Q: The target is the probable RNA 3'-terminal phosphate cyclase-like protein of Arabidopsis thaliana, with this sequence: MVMMKKMKGSQSFRQRLLLSTLSSTPISIDEIRADETIPGLRPHEVNLLRLLEIVTDDAVVDINETGTRLKYKPGTIVGGKNLVHSCSLSRSIGYYLEPLLLLGLFGKKPLSIRLKGITNDPRDASVDTFRSTTLNIIKRFGVPAEDLELKIEARGVAPNGGGEVLLTVPNIKTLSAVHWVEEGMVKKIRGTTFSTRVTSDFEHSMRFAARGIFNNLLPDVHIFQDHRAGAQAGKSPGYGISLAAETTTGCFISADTTVSCERPDETGELDVEKKERSPAEDTGVEVASWLLQEIEKGGVVDSTHQGLLFLLCALSEQDVSKVRVGTLSPYAVETLRNIKEFLGVKFAIKPDPLTGTVILKCTGSGLINLSRKLS

The binder is a nanobody of 118 residues, which starts as: EVQLVESGGGLVQPGRSLTLSCAASGFTFSSYAYGWYRQAPGKQRELVAAISGGSTLYADSVKGRFTISRDNAKNSIYLQMNSLRPEDTALYYCARGHKYFVTYFDYWGQGTQVTVSS

The two are predicted to dock like this:
């Protein structure tokens, strides 16, 4: 008889599946939105389970008729090349990238997978943020830099997507523990604007507005335009901006957003909720201001990357990791609870009143990739 | 009410050392970053060194010769200048700025003159 970890509710679904798979812990989740008007798993949650079946061998997924109960027996992480997955349009590709990056590190083979869907959406970190910031955080833990890459083949926004990325992840044996407490000072800001099926003038407006905020702060600011046309523009009109600050000690702090636009010559209403489009200038100001707020909070990562940072620390070798972050987000606190539940790793949390930041320390679980193939 | 008062400037011979001090008052000292800037006659003001928390930054022209430090108990910032050269001659300003930006400074002292000549 397989002993399953029993859980309830829809919270932390992505992390529960990630940690179940990394720790080889079968899980049973009941009461998934059982009292909601539309009960059970959402399309992106089912889609994540299908992705897990693609990148692992021998996973067992049992979902009841209403989607309110899941029994999941994790498989062996294999990885592989020439893989393709069509992500659900209910969330962006970014929803899948975070667990996939961690799973790919512990696969039998290196991972090369093409993901199709929405590249940019405000509900998830954009593919630009993954490329500029998320990958750099992971590389800090001893992952080979040249083997960890995200290529944006086509862009897509809500509602119809049509974007595509190619993710490559090396398989490794272990993650290194880190001593990462020095934030440094911001030395440069880099960014990317994009536009799909709208005028590229939106990119100029966003870039101009963002530079207006940064011009009084530092000279080294460069925001690239990425206007997409034809097949690379996806199926829906939209535009957005992603910004990252790099510090003198190699920290990256990021912010991004995306505006989905109504198609100018479509004959009917979109099935999704209509939103009044923000002026491009306001979007540029909003993201630049958000970036400054994240920098002001301190820490070696922005608030949206705290969870990833803690997962990496907890998965690393059995040595002490020590990291500095700003005020813990509710999501980061939830991440710490899930880490303890699945990995048995407890973080010591110590406020630093001198800086207004928080130091976290743990001894990593020492996850070792025993199935790794070198050839 | 915010004050930054520099001291320690003077006339020195090339190759000698000098320590500049900056006393801060009227605000919470630990909440800010600090820097030393200098302005030679006819030149623009340039960053010499900056400190925020435990992090420091130096201009390439002074790296290895100058050291910035702070003493939170005395609300003071220091610039140790070793192996001084005639081109270091300038009016040196202490500045307070944003905790995380190297070039954003919102208050400046009056400056202290450093002259390096035979």
């Amino acid at each position: 008889m397989v002993m399953m970890k029993k859980m309830k509710g829809s919270q932390s679904f992505r992390q529960r599946l990630l940690l179940s798979t990394l720790s080889s812990t079968p899980i049973s989740i009941d009461e998934i939105r059982a009292d909601e008007t539309i009960p059970g798993l959402r399309p992106h949650e089912v889609n994540l389970l299908r992705l897990l079946e693609i990148v692992t061998d021998d996973a067992v997924v049992d979902i009841n008729e209403t989607g309110t109960r899941l029994k999941y027996k994790p498989g062996t992480i294999v990885g592989g090349k020439n893989l393709v997955h069509s992500c659900s349009l209910s969330r962006s590709i970014g929803y899948y990238l975070e667990p996939l990056l961690l799973l790919g590190l512990f696969g039998k083979k290196p991972l090369s997978i093409r993901l199709k869907g929405i590249t940019n959406d405000p509900r998830d970190a954009s593919v630009d943020t993954f490329r500029s910031t998320t990958l750099n955080i992971i590389k800090r833990f001893g992952v080979p830099a040249e083997d960890l890459e995200l290529k944006i083949e086509a862009r897509g926004v809500a509602p119809n997507g049509g974007g595509e990325v190619l993710l490559t992840v090396p398989n490794i044996k272990t993650l290194s523990a880190v001593h990462w407490v020095e934030e440094g000072m911001v030395k440069k800001i880099r960014g990317t604007t994009f536009s799909t099926r709208v005028t590229s003038d939106f990119e100029h407006s966003m870039r101009f507005a963002a530079r207006g905020i940064f011009n009084n702060l530092l000279p080294d600011v460069h925001i690239f335009q990425d206007h997409r046309a034809g097949a690379q523009a996806g199926k829906s009109p939209g535009y957005g901006i992603s910004l990252a600050a790099e510090t003198t000690t190699g920290c990256f702090i990021s912010a991004d957003t995306t505006v989905s636009c109504e198609r100018p010559d479509e004959t009917g209403e979109l099935d999704v909720e209509k939103k009044e489009r923000s002026p491009a200038e306001d979007t540029g100001v909003e993201v630049a201001s958000w970036l400054l707020q994240e920098i002001e909070k301190g820490g070696v990562v922005d608030s949206t990357h705290q969870g990833l940072l803690f997962l990496l620390c907890a998965l690393s070798e059995q040595d002490v990791s020590k990291v500095r972050v700003g005020t813990l987000s509710p999501y980061a606190v939830e991440t710490l609870r899930n880490i303890k539940e699945f990995l048995g790793v407890k973080f010591a949390i110590k406020p630093d009143p001198l800086t207004g930041t928080v130091i976290l320390k743990c001894t990593g679980s020492g996850l070792i990739n025993l199935s790794r193939k070198l050839s | 009410e915010v004050q930054l008062v520099e001291s320690g400037g003077g006339l020195v011979q090339p190759g000698r050392s000098l320590t500049l001090s900056c006393a801060a008052s009227g605000f919470t000292f630990s909440s800010y970053a600090y820097g030393w800037y200098r302005q030679a006659p006819g030149k623009q003001r340039e960053l010499v060194a900056a400190i925020s928390g435990g992090s420091t930054l130096y201009a390439d022209s002074v790296k290895g010769r100058f050291t910035i430090s702070r003493d939170n108990a005395k609300n003071s910032i220091y610039l140790q200048m070793n192996s001084l050269r005639p081109e270091d001659t300038a009016l040196y300003y202490c500045a307070r700025g944003h905790k995380y930006f190297v070039t954003y400074f919102d208050y400046w002292g009056q400056g202290t003159q450093v002259t390096v000549s035979s």

What is the site like?

A: It combines a target loop running from V181 to V186 with helical residues such as L217, L292 and I295, and nearby L218 and P219. Much of it is hydrophobic, although it includes the acidic E183 and E296. Numbering is sequential along each chain, with no antibody scheme. However plausible they seem, the structures and binding effects here are all computed, not measured.

Q: With the starting nanobody as the reference, what does V102→I in CDR3 do?

A: Predicted binding stays just as poor. Isoleucine adds a carbon to a branched hydrophobic side chain, but neither version has a reliable placement on the target, so contacts cannot be compared. V102 stays.

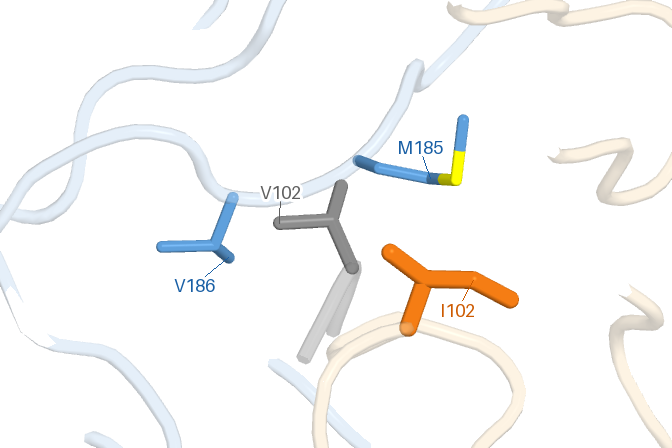
V102→I is shown with target M185 and V186, the old side chain in gray, the new one in orange and target residues in blue. In every panel, a dashed line is a polar contact in that particular model; the discussion ignores those that don't recur across predictions.

Q: What about S55→G in CDR2?

A: It leaves predicted binding equally weak. Glycine removes a hydroxyl and frees the backbone, but the nanobody's position remains uncertain, and the reference keeps S55.

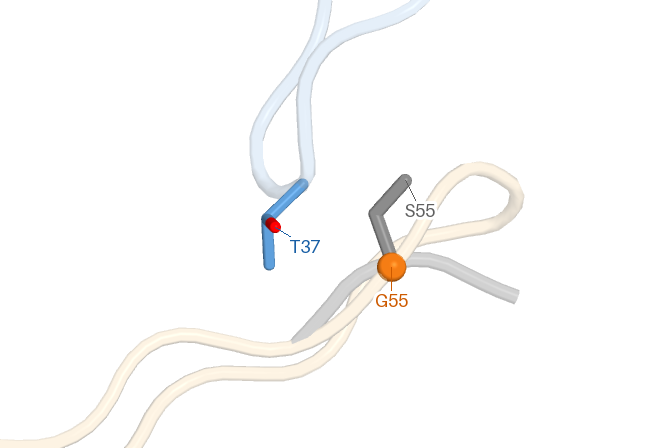
S55→G is shown with target T37, the old binder laid onto the new pose.

Q: And F101→W in CDR3?

A: This is predicted to improve binding, and the mutant becomes the reference. A larger aromatic ring might bury more hydrophobic surface, but that is conjecture, since neither pose is trustworthy.

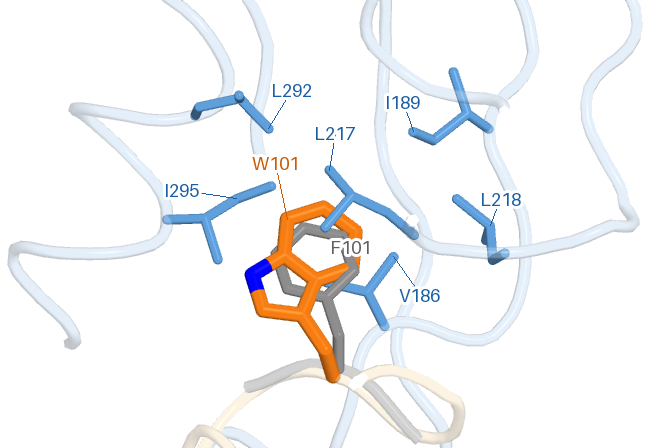
F101→W appears with target V186, L217, L292 and I295.

Q: What happens with W101→I?

A: The change is predicted to impair binding. It trades a broad ring for a smaller, branched side chain, with no dependable contacts to explain the loss. W101 is retained.

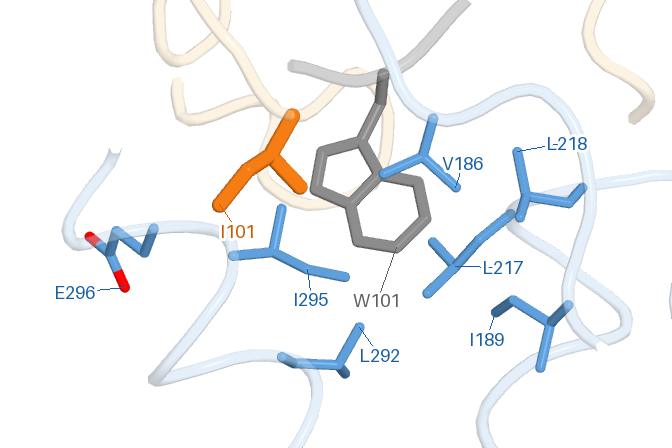
W101→I appears with target V186, L217, I295 and E296.

Q: How does W101→L + T103→P fare?

A: This pair is also predicted to impair binding, and is dropped. CDR3 loses a ring and gains a backbone constraint. Either could matter, and the pose is still unresolved.

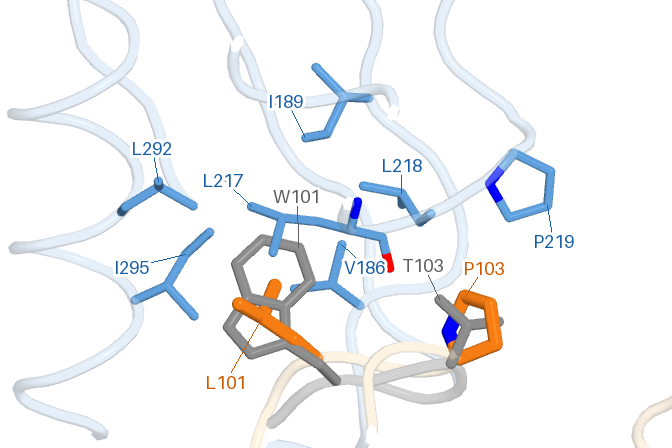
W101→L + T103→P is drawn with target V186, L217, L218 and P219.

Q: And Y100→R + W101→L?

A: Binding is predicted to be impaired, so the reference stands. Neighboring aromatics in CDR3 give way to a positive charge and an aliphatic chain, but the placement is too doubtful to say which is at fault.

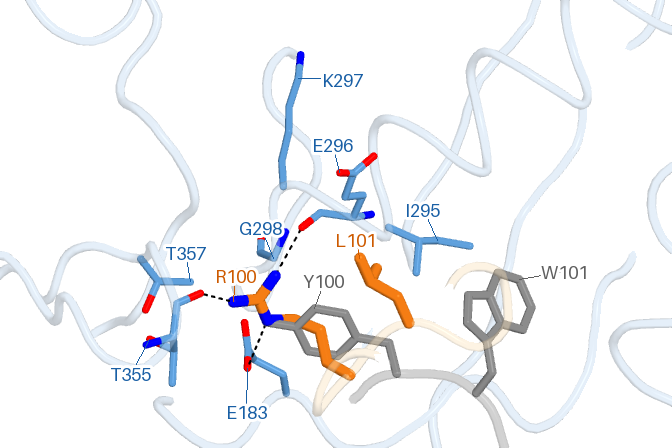
Y100→R + W101→L is drawn with target E183, I295, E296 and G298.

Q: What about G54→K + W101→L?

A: That mutant is predicted to impair binding and is set aside, again without a reliable pose. Every mutant carrying L101 falls behind, which suggests that leucine is a poor substitute for tryptophan here. It never comes alone, though, and the lysine in CDR2 could contribute.

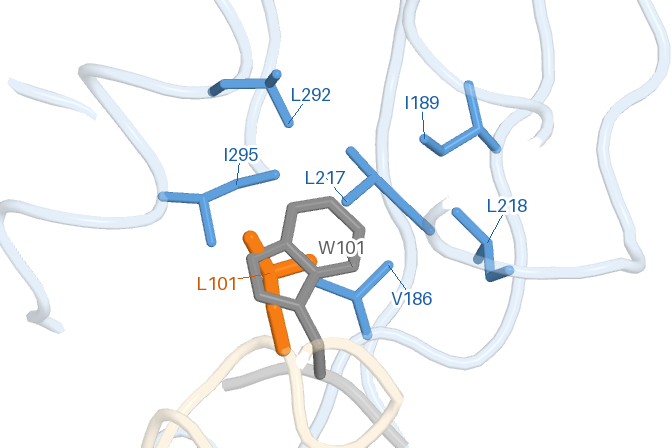
W101→L is shown with target V186, L217, L292 and I295.

Q: What does S31→Y + H98→R + W101→F do?

A: It is predicted to improve binding greatly, giving a new reference with a well-defined pose. The binder's R98, in CDR3, lies against target L217 and forms a salt bridge with target E296. The restored F101 nestles among target V186, L217, L292 and I295, a hydrophobic cluster suited to a phenyl ring. Y31, in CDR1, makes no consistent contact.

Arginine offers both a long stem for packing and a charged tip, so it is a plausible source of the gain, but no mutant isolates it. F101 alone is evidently not enough, since the starting nanobody has it too.

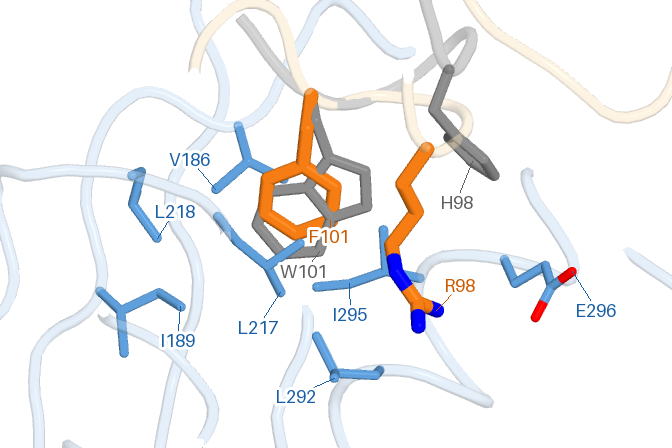
H98→R + W101→F appears with target V186, L217, L292, I295 and E296.

Q: How about Y31→S + S52→T?

A: The pair is predicted to improve binding and is carried forward. Binder position 31 still has no lasting contact, while position 52, in CDR2, rests on target M185 before and after. Elsewhere, binder L57 now reaches M185, and binder F101 and T103 both meet target L218, although T103 loses a hydrogen bond to the backbone of target L217. The added packing may outweigh that loss.

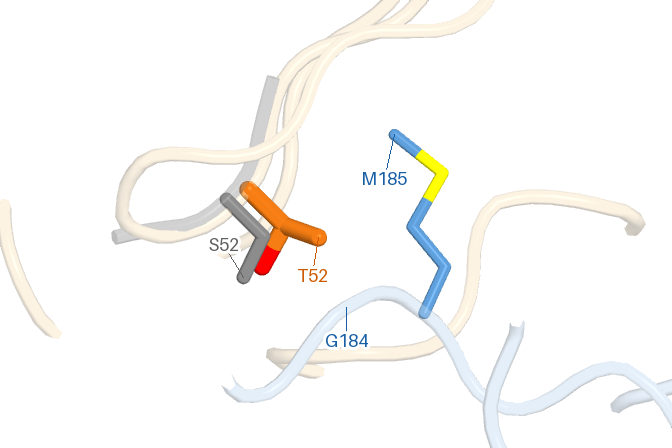
S52→T is shown with target G184 and M185.

Q: What comes of L57→M + T103→D?

A: Binding is predicted to improve, and this becomes the reference. The partners stay the same: binder residue 57, in CDR2, touches target M185, and residue 103 touches target L218 and P219. Flexible methionine may fit M185 more comfortably, but the contacts do not explain the gain, and the aspartate forms no salt bridge.

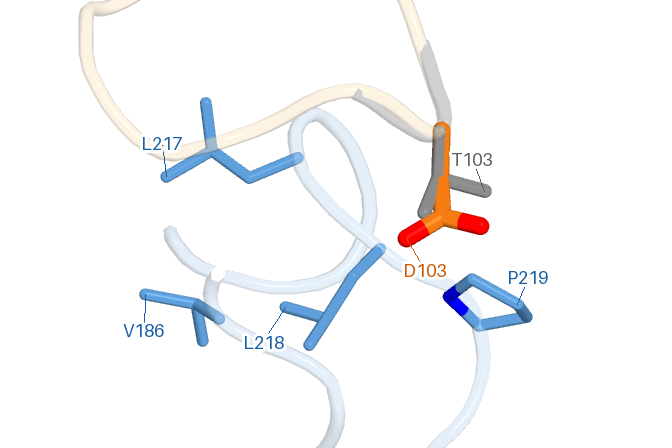
T103→D is drawn with target V186, L217, L218 and P219.

Q: And Y34→L + T52→S?

A: This mutant is predicted to impair binding, so it is not kept. Position 34, in CDR1, has no stable contact with either side chain. S52 only grazes target M185, where T52 sits firmly against it. Binder M57 also loses M185, and binder Y104 loses target L218 and P219. The cost may come from this loosening across both CDR2 and CDR3.

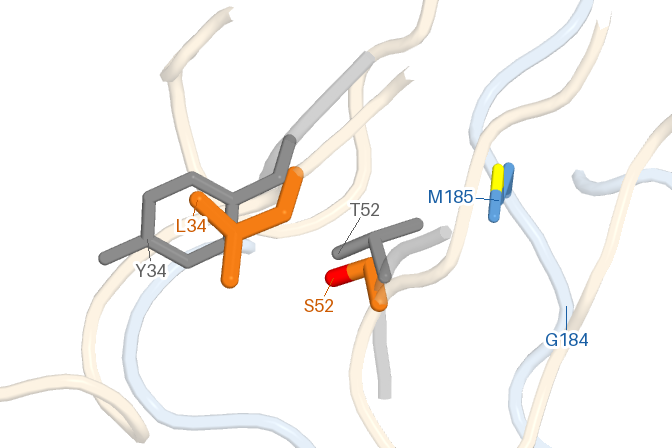
Y34→L + T52→S appears with target G184 and M185.

Q: What about T52→A + M57→I + D103→T?

A: Together they are predicted to impair binding severely, and the reference is unchanged. Binder A52 and I57 still meet target M185, while T103 keeps target P219 but loses L218. That seems a small difference for so large a drop. The fit around M185 may be poorer too, but the effects cannot be separated.

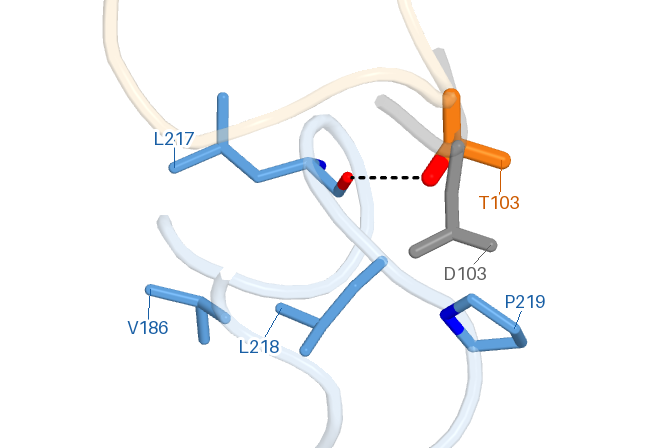
D103→T is shown with target V186, L217, L218 and P219.

Q: How does M57→I + D103→P + Y107→S compare?

A: It is predicted to impair binding sharply and is discarded. P103 gives up the aspartate's contacts with target L218 and P219, and position 107, in CDR3, has no regular partner either way. I57 stays on target M185, which gains binder A50 as a neighbor and loses binder S55.

This mutant and the previous one both introduce I57 and remove D103. Isoleucine's branching near the backbone, the lost L218 contact, or both could be responsible.

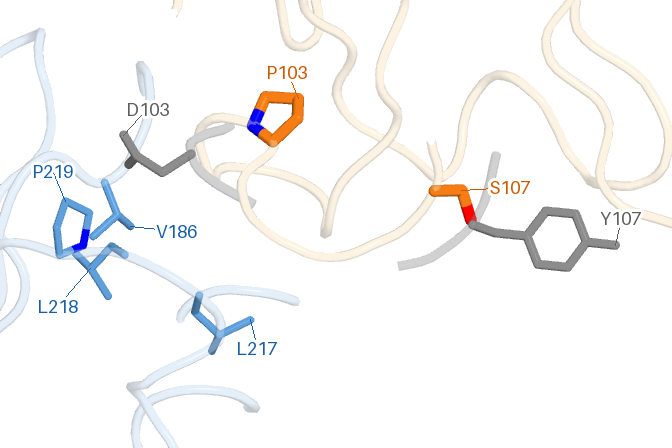
D103→P + Y107→S is drawn with target V186, L217, L218 and P219.

Q: What does F105→M in CDR3 do?

A: It is predicted to improve binding slightly, and joins the reference. Neither side chain holds a contact with the target, and binder S55 stops touching target M185, so the interface offers no clear explanation. An indirect effect on loop shape is possible.

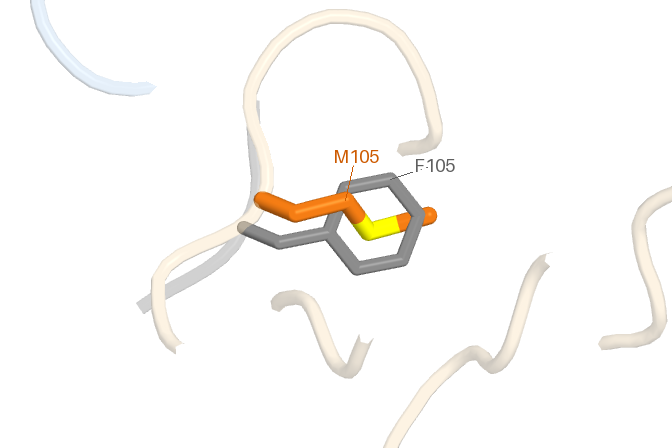
F105→M is shown with no target residue close enough to draw.

Q: And Y34→L + T52→S on this reference?

A: Here the pair is predicted to improve binding slightly, and it is kept. L34 still has no settled contact, but S52 now stays against target M185, and binder S55 gains hydrogen bonds to the side chain and backbone of target E183. The only sequence difference from the earlier attempt is M105, which suggests that the effect depends on context, although so small a gain deserves caution.

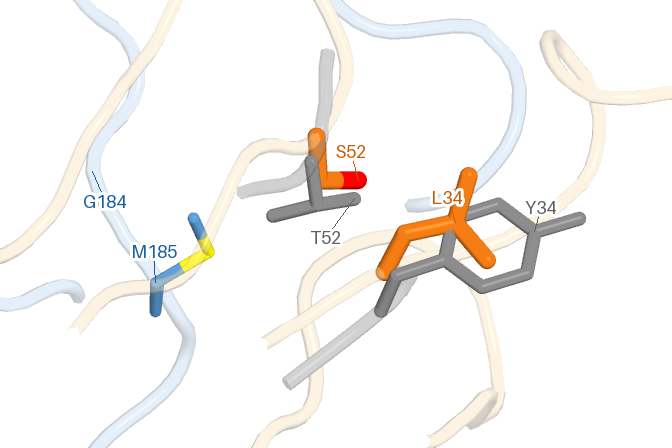
Y34→L + T52→S is drawn with target G184 and M185.

Q: Which design comes out best overall?

A: The current reference, which differs from the start by Y34→L + L57→M + H98→R + T103→D + F105→M. It is predicted to bind far better than the starting nanobody, with a confidently modelled interface. Its sequence is: EVQLVESGGGLVQPGRSLTLSCAASGFTFSSYALGWYRQAPGKQRELVAAISGGSTMYADSVKGRFTISRDNAKNSIYLQMNSLRPEDTALYYCARGRKYFVDYMDYWGQGTQVTVSS

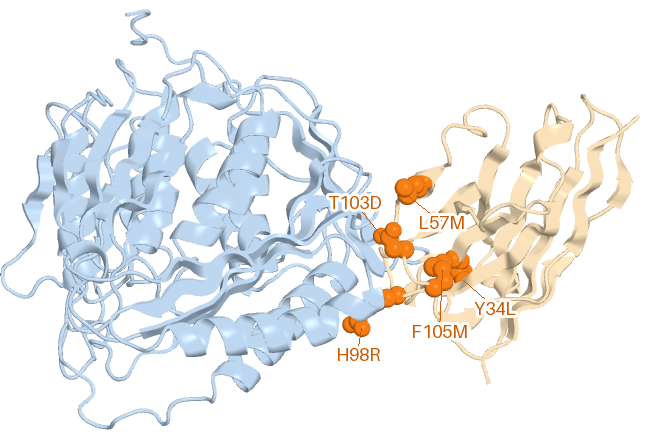
The whole final complex has the target in pale blue and the binder in pale orange, with side chains that differ from the start as orange spheres.

Q: So what does this target want from a binder?

A: The predictions favor a CDR3 that covers the hydrophobic patch with aromatic rings. Binder F101 sits among target V186, L217, L292 and I295, and binder Y104 spans target N216 to P219. Binder Y100 lies along target I295 and G298, hydrogen bonds to E183 and pairs its backbone with that of V186.

Long, basic side chains fit alongside them. Binder K99 hydrogen bonds to the backbones of target E296 and T355, while binder R98 leans on target L217 and L292. Its earlier salt bridge is absent from the final model, so its packing may matter as much as its charge. Aspartate is the favored residue at binder position 103, against target L218 and P219.

Around target M185, the models favor a small serine or threonine at binder position 52, a flexible methionine at 57 and the hydrophobic V102. Binder G54 and S55 add hydrogen bonds to target E183, and framework N72 bonds to the backbone of target L354.

The predictions argue against aliphatic replacements at binder position 101 and, on the evidence of combined changes only, against proline at 103 and isoleucine at 57. They also favor judging positions 34, 52 and 105 together, since the same changes can help in one background and hurt in another.